A helical minibinder for a fructose-specific IIA protein

The target is the fructose-specific IIA component of a phosphotransferase system from Lactobacillales. Its binding site combines helices and loops, with exposed methionines and leucines among charged and polar side chains.

Target sequence: MIDKNLIRVDVDMPLKKDVFAYLAGLVVENGYADDTDQVYKSLLSREEEGTTGMMDGFAIPHAKSQAVIKPGITVLKLKNGVEWESMDGKLIDSVIALFIPETEVGSTHLTYLSKIARILMKNDFKNYFKEAHEIEEIETVFNKYLEL

Starting binder, 81 residues: SEEDKAKAREIIEELVEYADGGTHDQAKQAFAGAARIFAAAGGRAADPSNPFMKESYEKLSKGEAKLKDLLKELLEKLDKL

Predicted complex (target, then binder):
């Protein structure tokens, strides 16, 4: 289930690293993690292994970290597109970020990423998400399409 | 880890089945998803020094490769991690 406290709209950040810093602060502020710097560094470390930018303006940054207390999915709608070296070369304006505790059993992060990848293959999901302007609208779209 | 590789293989194969018979856009989206699962299992997906992912996306966009063939190659790379 998506937590609406982890959904933000009209986020205006100039660089990918600024988005990562914002995400790290958001998950600590809301009790999903307890060390902002460690979460930020985990996002950077993962991104250095290869871009998390996908297609059609979506990115799926993610981190597995000792600082993460419980699994969390954050959703950002960025006010301006951010360069992310995405697979189709488009700027990113839609961020779905995943945070997984190191203590999670097995390949939980792969399971969550699989579910996100599947909904991004659905054009109706992407259209509803792009048309949504308010947090509650985004929450409704995710609750309809994302089965956790 | 071997557990992560086995799970990644299962997921990638499911994405292929989901996109089978679909449009070129569905094939590109399935490959993007598979690339991210491959990366999460320890592979390097979109590093500038790893041209496979970029070339595969371009070939799919031009209709010069089939999704099944590219994902078979990706699964072979996964087994070598």
């Amino acid at each position: 289930m998506i937590d609406k406290n982890l959904i933000r709209v009209d986020v205006d950040m100039p660089l990918k690293k600024d988005v990562f810093a914002y995400l790290a602060g958001l998950v600590v502020e809301n009790g999903y993690a307890d060390d902002t710097d460690q979460v930020y560094k985990s996002l950077l470390s993962r991104e250095e292994e290869g871009t998390t930018g996908m297609m059609d303006g979506f990115a799926i940054p993610h981190a597995k970290s000792q600082a993460v207390i419980k699994p969390g999915i954050t959703v950002l709608k960025l006010k301006n597109g951010v360069e992310w070296e995405s697979m189709d070369g488009k700027l990113i304006d839609s961020v779905i970020a995943l945070f997984i505790p190191e203590t999670e059993v097995g390949s939980t992060h792969l399971t969550y990423l699989s579910k996100i990848a599947r909904i991004l293959m659905k054009n109706d999901f992407k259209n509803y998400f792009k048309e949504a302007h308010e947090i509650e609208e985004i929450e409704t779209v995710f609750n309809k399409y994302l089965e956790l | 880890s071997e557990e992560d590789k086995a799970k990644a293989r299962e997921i990638i194969e499911e994405l292929v089945e989901y996109a089978d018979g679909g449009t070129h856009d569905q094939a590109k989206q399935a490959f993007a998803g598979a690339a991210r699962i491959f990366a999460a299992a320890g592979g390097r997906a979109a590093d500038p020094s790893n041209p496979f992912m970029k070339e595969s996306y371009e070939k799919l966009s031009k209709g010069e490769a089939k999704l099944k063939d590219l994902l078979k190659e990706l699964l072979e790379k996964l087994d070598k991690l």

All structures and binding effects described here are computed predictions, not measurements. Each candidate is made from, and compared with, the incumbent, the best design so far.

The first candidate is Q29S/I37A, in the binder's second helix, where Gln29 rests against target Met55 and Met121, and Ile37 against target Leu113. Set against the target, it shows a predicted loss in affinity. No reliable bound arrangement emerges. Losing the hydrophobic isoleucine may be responsible, but the two mutations cannot be separated.

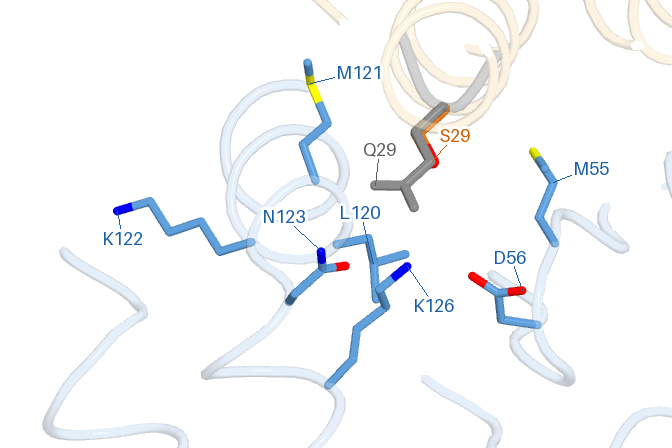
Q29S overlaid on the earlier pose near target Met55 and Met121, with the old side chain gray, the new one orange and target residues blue. Throughout, dashed lines are the polar contacts of just the one model drawn; the text goes by what most predictions agree on, which may be fewer bonds.

Q29A/A39I changes the same glutamine along with binder Ala39, which grazes target Arg46 and Glu49. According to the model, it likely enhances binding greatly, and it becomes the incumbent. Ala29 keeps both methionine contacts, while Ile39 lies against Glu49, plausibly filling space that alanine left open. Binder Glu3 also meets target Gly106, and binder Ala45 forms a backbone-to-backbone hydrogen bond with Glu49.

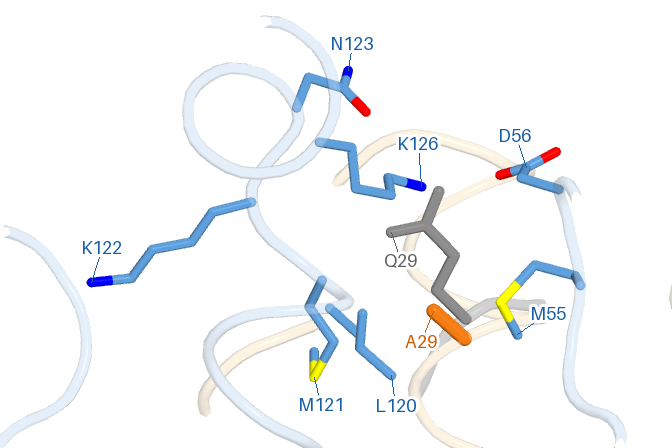
Q29A beside target Met55, Leu120 and Met121.

A8Y replaces a first-helix alanine that only brushes target Leu110. The predicted binding outlook is strongly negative. The binder cannot be placed with confidence, perhaps because this position has no room for an aromatic ring.

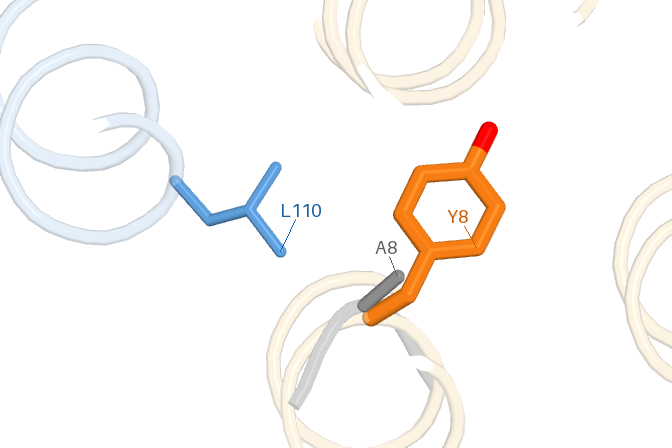
A8Y overlaid on the earlier pose beside target Leu110.

Y57V alters the binder's third helix, where Tyr57 lies against target Met87 and Asp88. The variant is computed to lose affinity. Valine touches target Met55 and Met87 but not Asp88, and binder Phe31 and Arg36 both lose Met87. The large ring may help organize the packing around this target loop.

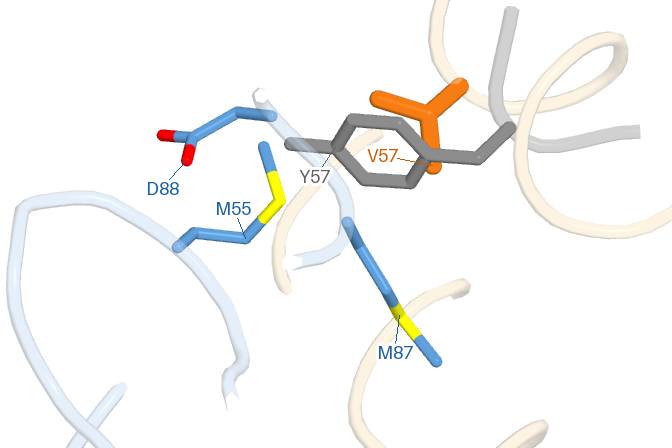
Y57V with target Met55, Met87 and Asp88.

I39K/Y57E puts charges in place of binder Ile39, which contacts target Glu49, and the same tyrosine. The model suggests that it greatly diminishes binding. No dependable complex results. Although lysine could in principle pair with Glu49, removing two packing side chains probably costs more.

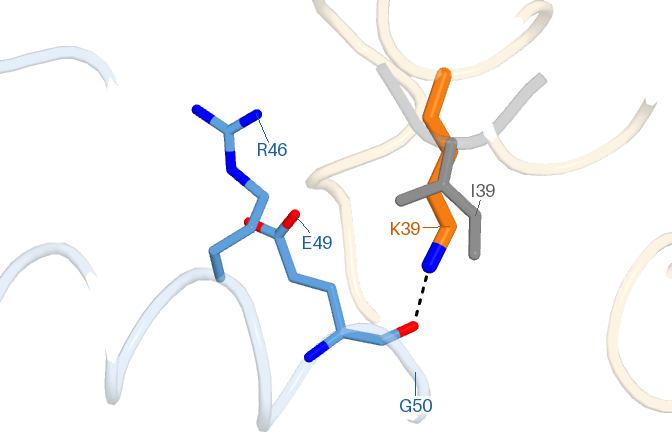
I39K with target Arg46, Glu49 and Gly50.

In E14R/A41L, the binder residues replaced are Glu14, salt-bridged to target Arg118, and Ala41, at the fringe of target Leu110. The computed outlook is much poorer, with no trustworthy pose. Arginine would turn an attraction into a repulsion, and leucine may add crowding.

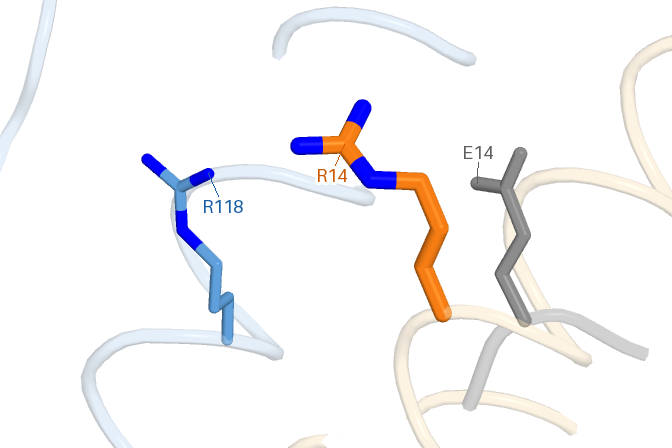
E14R with target Arg118.

Q26I/A30Q changes two binder neighbors of target Met121: Gln26 skims it and Ala30 sits against it. Assessed against the target, the variant has a large predicted loss in affinity. Its placement is uncertain, but a close contact made by alanine may not accommodate a longer, polar glutamine.

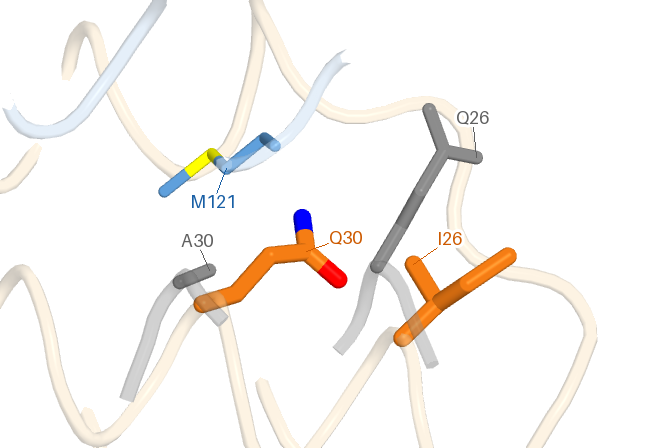
Q26I/A30Q around target Met121.

E14S/Q26L again replaces the binder's salt-bridging Glu14 and peripheral Gln26. By the model's account, it likely has little effect on binding, and the incumbent stays. Ser14 hydrogen-bonds to target Arg118, and Leu26 settles against target Met121. Either the salt bridge is dispensable or the new contacts compensate for it.

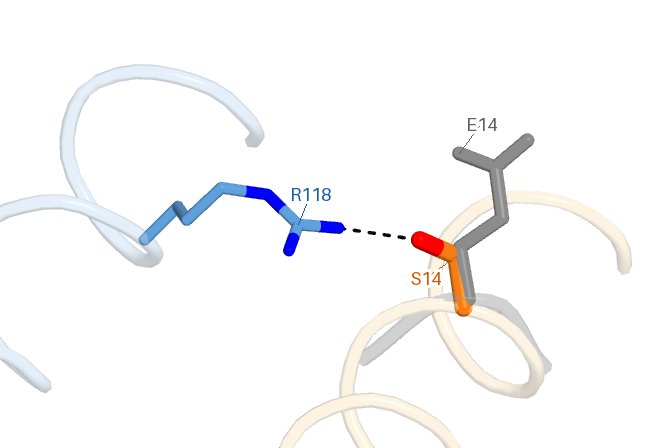
E14S with target Arg118.

D4Q/A40T replaces binder Asp4, which hydrogen-bonds to target Ser107 and touches Leu110, and binder Ala40, whose backbone hydrogen-bonds to target His109. The modelled outlook is strongly negative. No convincing pose remains. Branched threonine may fit poorly so near the target, or glutamine may disturb the bond to Ser107.

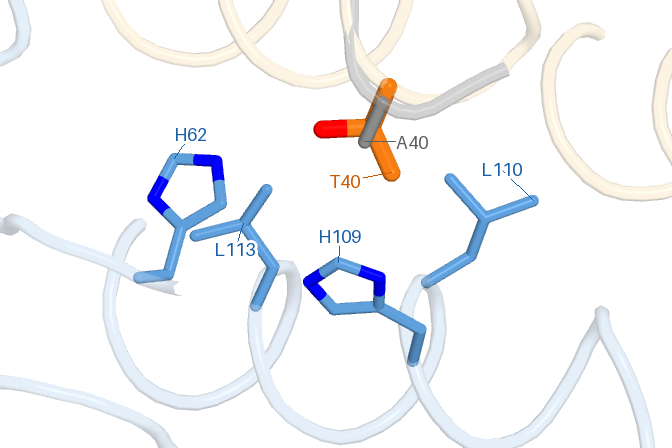
A40T among target His62, His109, Leu110 and Leu113.

D47R reverses the charge of a third-helix binder residue that has no steady target contact. The variant shows a large computed gain in affinity and becomes the incumbent. Arg47 lies against target Glu49, whose backbone now hydrogen-bonds to binder Asn50, although binder residues 36, 40 and 45 each give up a hydrogen bond. Replacing an acid near target Glu48 and Glu49 probably relieves repulsion.

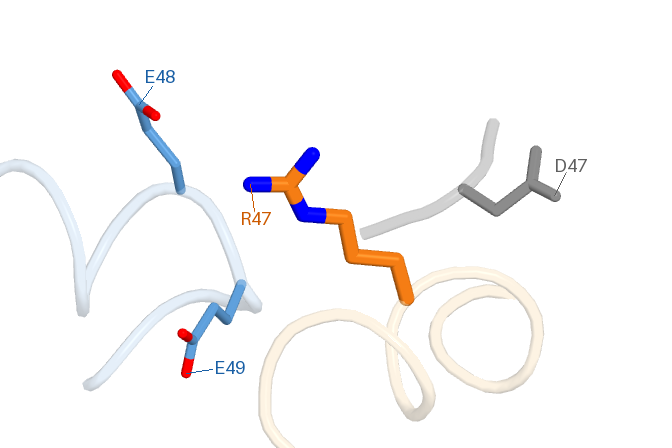
D47R near target Glu48 and Glu49, with the old binder overlaid on the new pose.

K7H/A30W changes binder Lys7, which lies along target Ser107 and Leu110, and binder Ala30, against target Met121. The model indicates that binding is likely much diminished, and it finds no reliable pose. As with glutamine earlier, excess bulk at position 30 is a reasonable suspect, though neither replacement is tested alone.

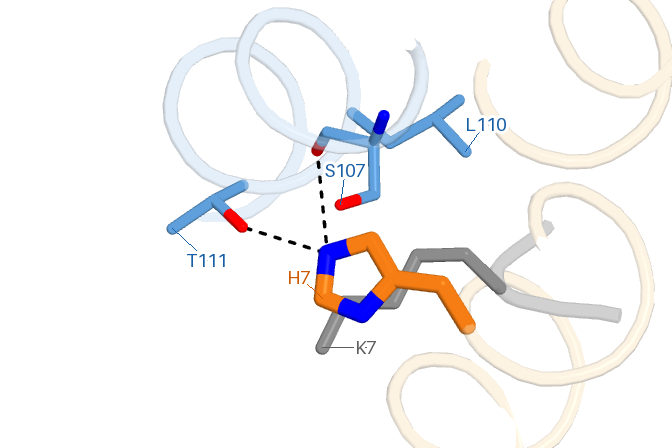
K7H with target Ser107, Leu110 and Thr111.

K7T changes only that lysine. The predicted outlook is neutral, and the mutation is not carried forward. Threonine retains both contacts and adds a hydrogen bond to target Ser107, so a long, positive side chain appears unnecessary here.

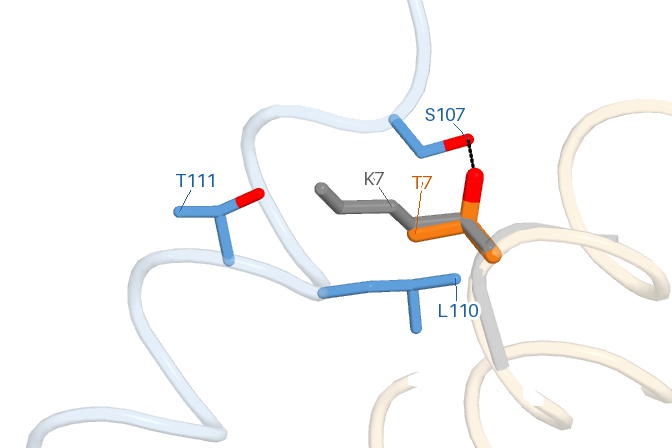
K7T with target Ser107, Leu110 and Thr111.

Y18E/R36Q replaces binder Tyr18, which touches target Met121, and binder Arg36. On the target, this arginine hydrogen-bonds to the Thr51 backbone and contacts Thr52, Met54, Ile60 and Met87, while lying near the like charge of Arg46. The variant is predicted to gain affinity and becomes the incumbent. Glu18 forms a salt bridge with target Arg118. Gln36 keeps most of the arginine's contacts and hydrogen-bonds to Arg46. Both mutations plausibly suit the target's positive charges, and neither can take sole credit.

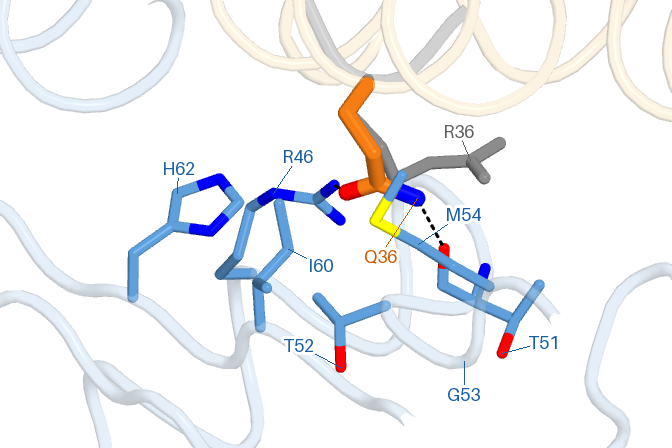
R36Q among target Arg46, Thr51, Thr52, Met54 and Ile60.

E18V/Q36F makes both positions hydrophobic, replacing the partners of target Arg118, Arg46 and Thr51. Going by the model, it likely weakens binding greatly. Val18 touches target Met121, and Phe36 reaches as far as target His62 and Leu113, but the salt bridge and hydrogen bonds disappear. Binder residues 30 to 32 also lose contacts. The added nonpolar surface apparently cannot substitute for matched polar groups.

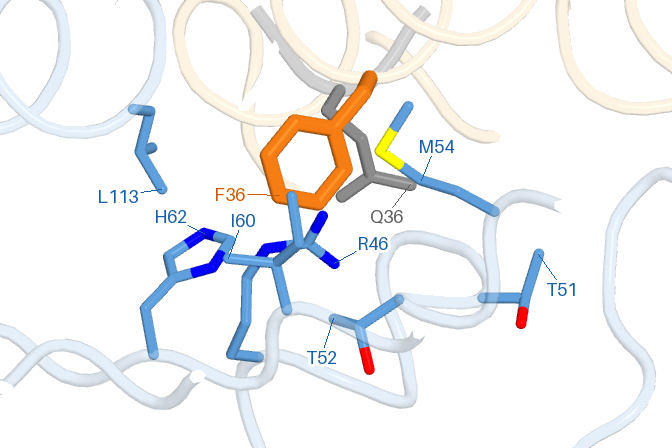
Q36F among target Arg46, Met54, Ile60, His62 and Leu113.

A29Q/R47D restores two starting residues in place of binder Ala29, against target Met55 and Met121, and binder Arg47, against target Glu49. The computed outlook is sharply negative. Gln29 adds contact with target Leu120 and a hydrogen bond to target Lys126, but Asp47 has no steady partner and binder Asn50 loses its bond to Glu49. Renewed repulsion between acids is a likely contributor.

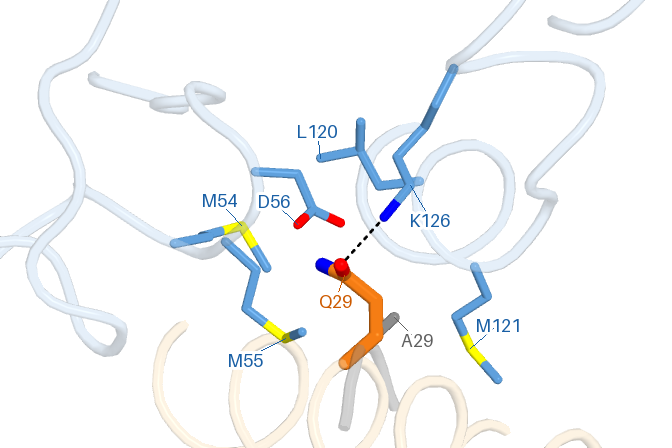
A29Q with target Met55, Leu120, Met121 and Lys126.

A40S adds a hydroxyl to binder Ala40, now in light contact with target His62, His109, Leu110 and Leu113. Predicted affinity is essentially unchanged, and the incumbent stays. Serine hydrogen-bonds to target Arg46 and His62, which may only repay the cost of taking its hydroxyl out of water.

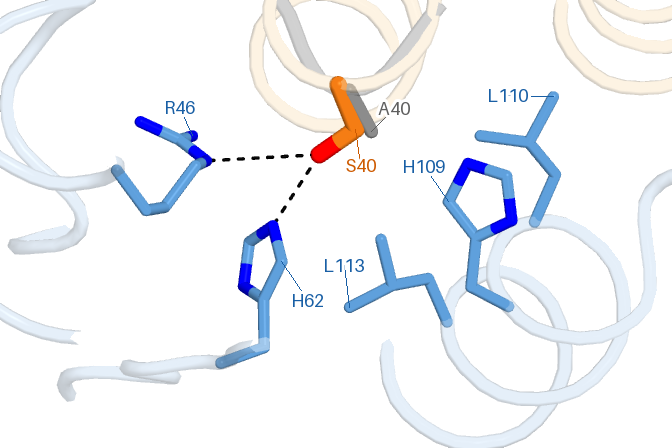
A40S with target Arg46, His62 and His109.

R47M/Y57F changes binder Arg47, beside target Glu49, and binder Tyr57, on target Met87 and Asp88. The model suggests no appreciable effect on binding, so neither mutation is kept. Both new residues preserve those contacts, and Phe57 adds target Met55. Avoiding an acid at 47 may therefore matter more than supplying a positive charge, and the ring at 57 more than its hydroxyl.

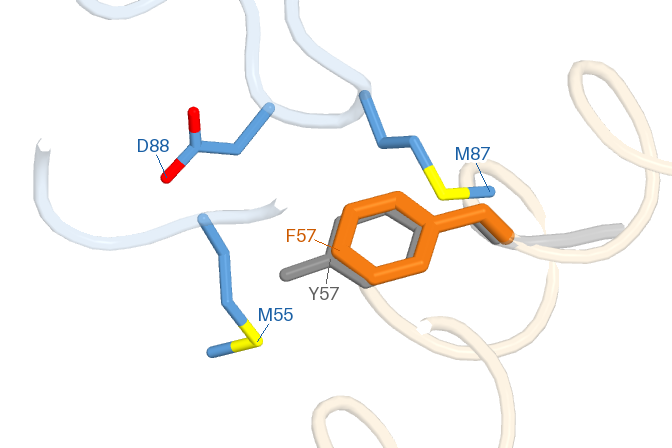
Y57F with target Met55, Met87 and Asp88.

I11N/I39Q exchanges two binder isoleucines for amides. Ile11 contacts target Leu110 and Ser114, while Ile39 covers target Arg46, Glu49 and Gly50. The predicted outlook is negative. Asn11 hydrogen-bonds to the Leu110 backbone and Gln39 to Arg46, but both pack less extensively, and binder Ile37 loses target Leu113. The new bonds seem not to repay the lost hydrophobic contact.

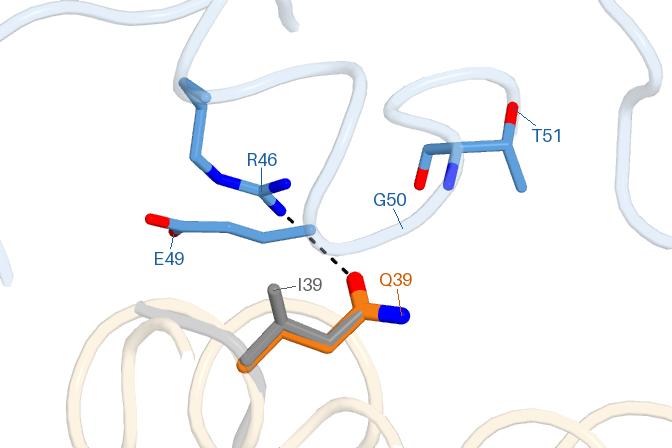
I39Q with target Arg46, Glu49 and Gly50.

F31Y/Y57R alters two binder rings that rest on target Met87, with Tyr57 also touching target Asp88. The variant shows a large computed loss in affinity. Both new residues still meet Met87, and Arg57 hydrogen-bonds to its backbone, but the Asp88 contact vanishes and binder Arg47 leaves target Glu49. Losing the ring at 57 may again be costly, although the added hydroxyl at 31 could contribute.

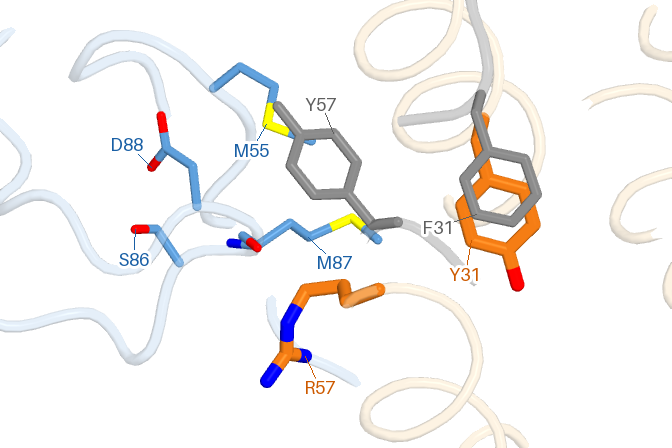
F31Y/Y57R with target Met55, Ser86, Met87 and Asp88.

The best design of the series is Y18E/Q29A/R36Q/A39I/D47R. It is predicted to bind far better than the starting binder, and its interface is modelled with confidence.

Final sequence: SEEDKAKAREIIEELVEEADGGTHDQAKAAFAGAAQIFIAAGGRAARPSNPFMKESYEKLSKGEAKLKDLLKELLEKLDKL

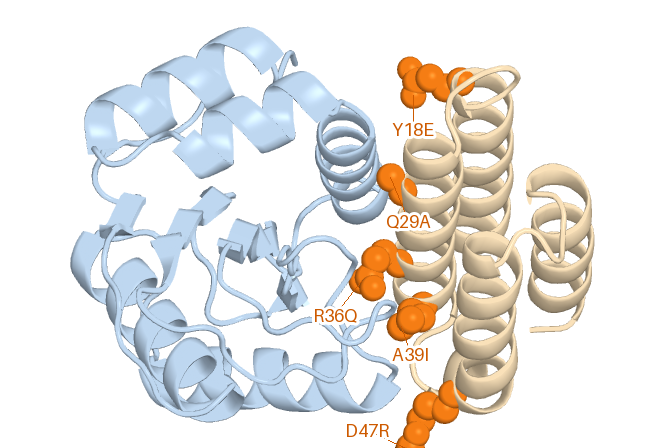
The final complex, with the target pale blue, the binder pale orange and the side chains that differ from the start as orange spheres.

Against this target, the predictions favor a second helix with small residues at 29 and 30 against target Met121, and isoleucines at 37 and 39 against target Leu113 and the Arg46 to Gly50 stretch, respectively. At 36 they favor a neutral side chain, such as glutamine, that can hydrogen-bond to target Arg46 and Thr51. The first helix fares best with a hydrophobic residue at 11 on target Leu110 and acids at 14 and 18 facing target Arg118, though serine at 14 is tolerated alongside Q26L. In the third helix, the preference is for an aromatic ring at 57 over target Met87, and arginine or methionine at 47 beside target Glu49.

The predictions disfavor like charges facing each other at binder positions 14, 36 and 47, and added bulk at 8 and probably at 30, 40 and 41. Many of these preferences rest on paired mutations and remain inferences. Extra hydrogen bonds alone bring little predicted benefit, especially when they displace hydrophobic packing.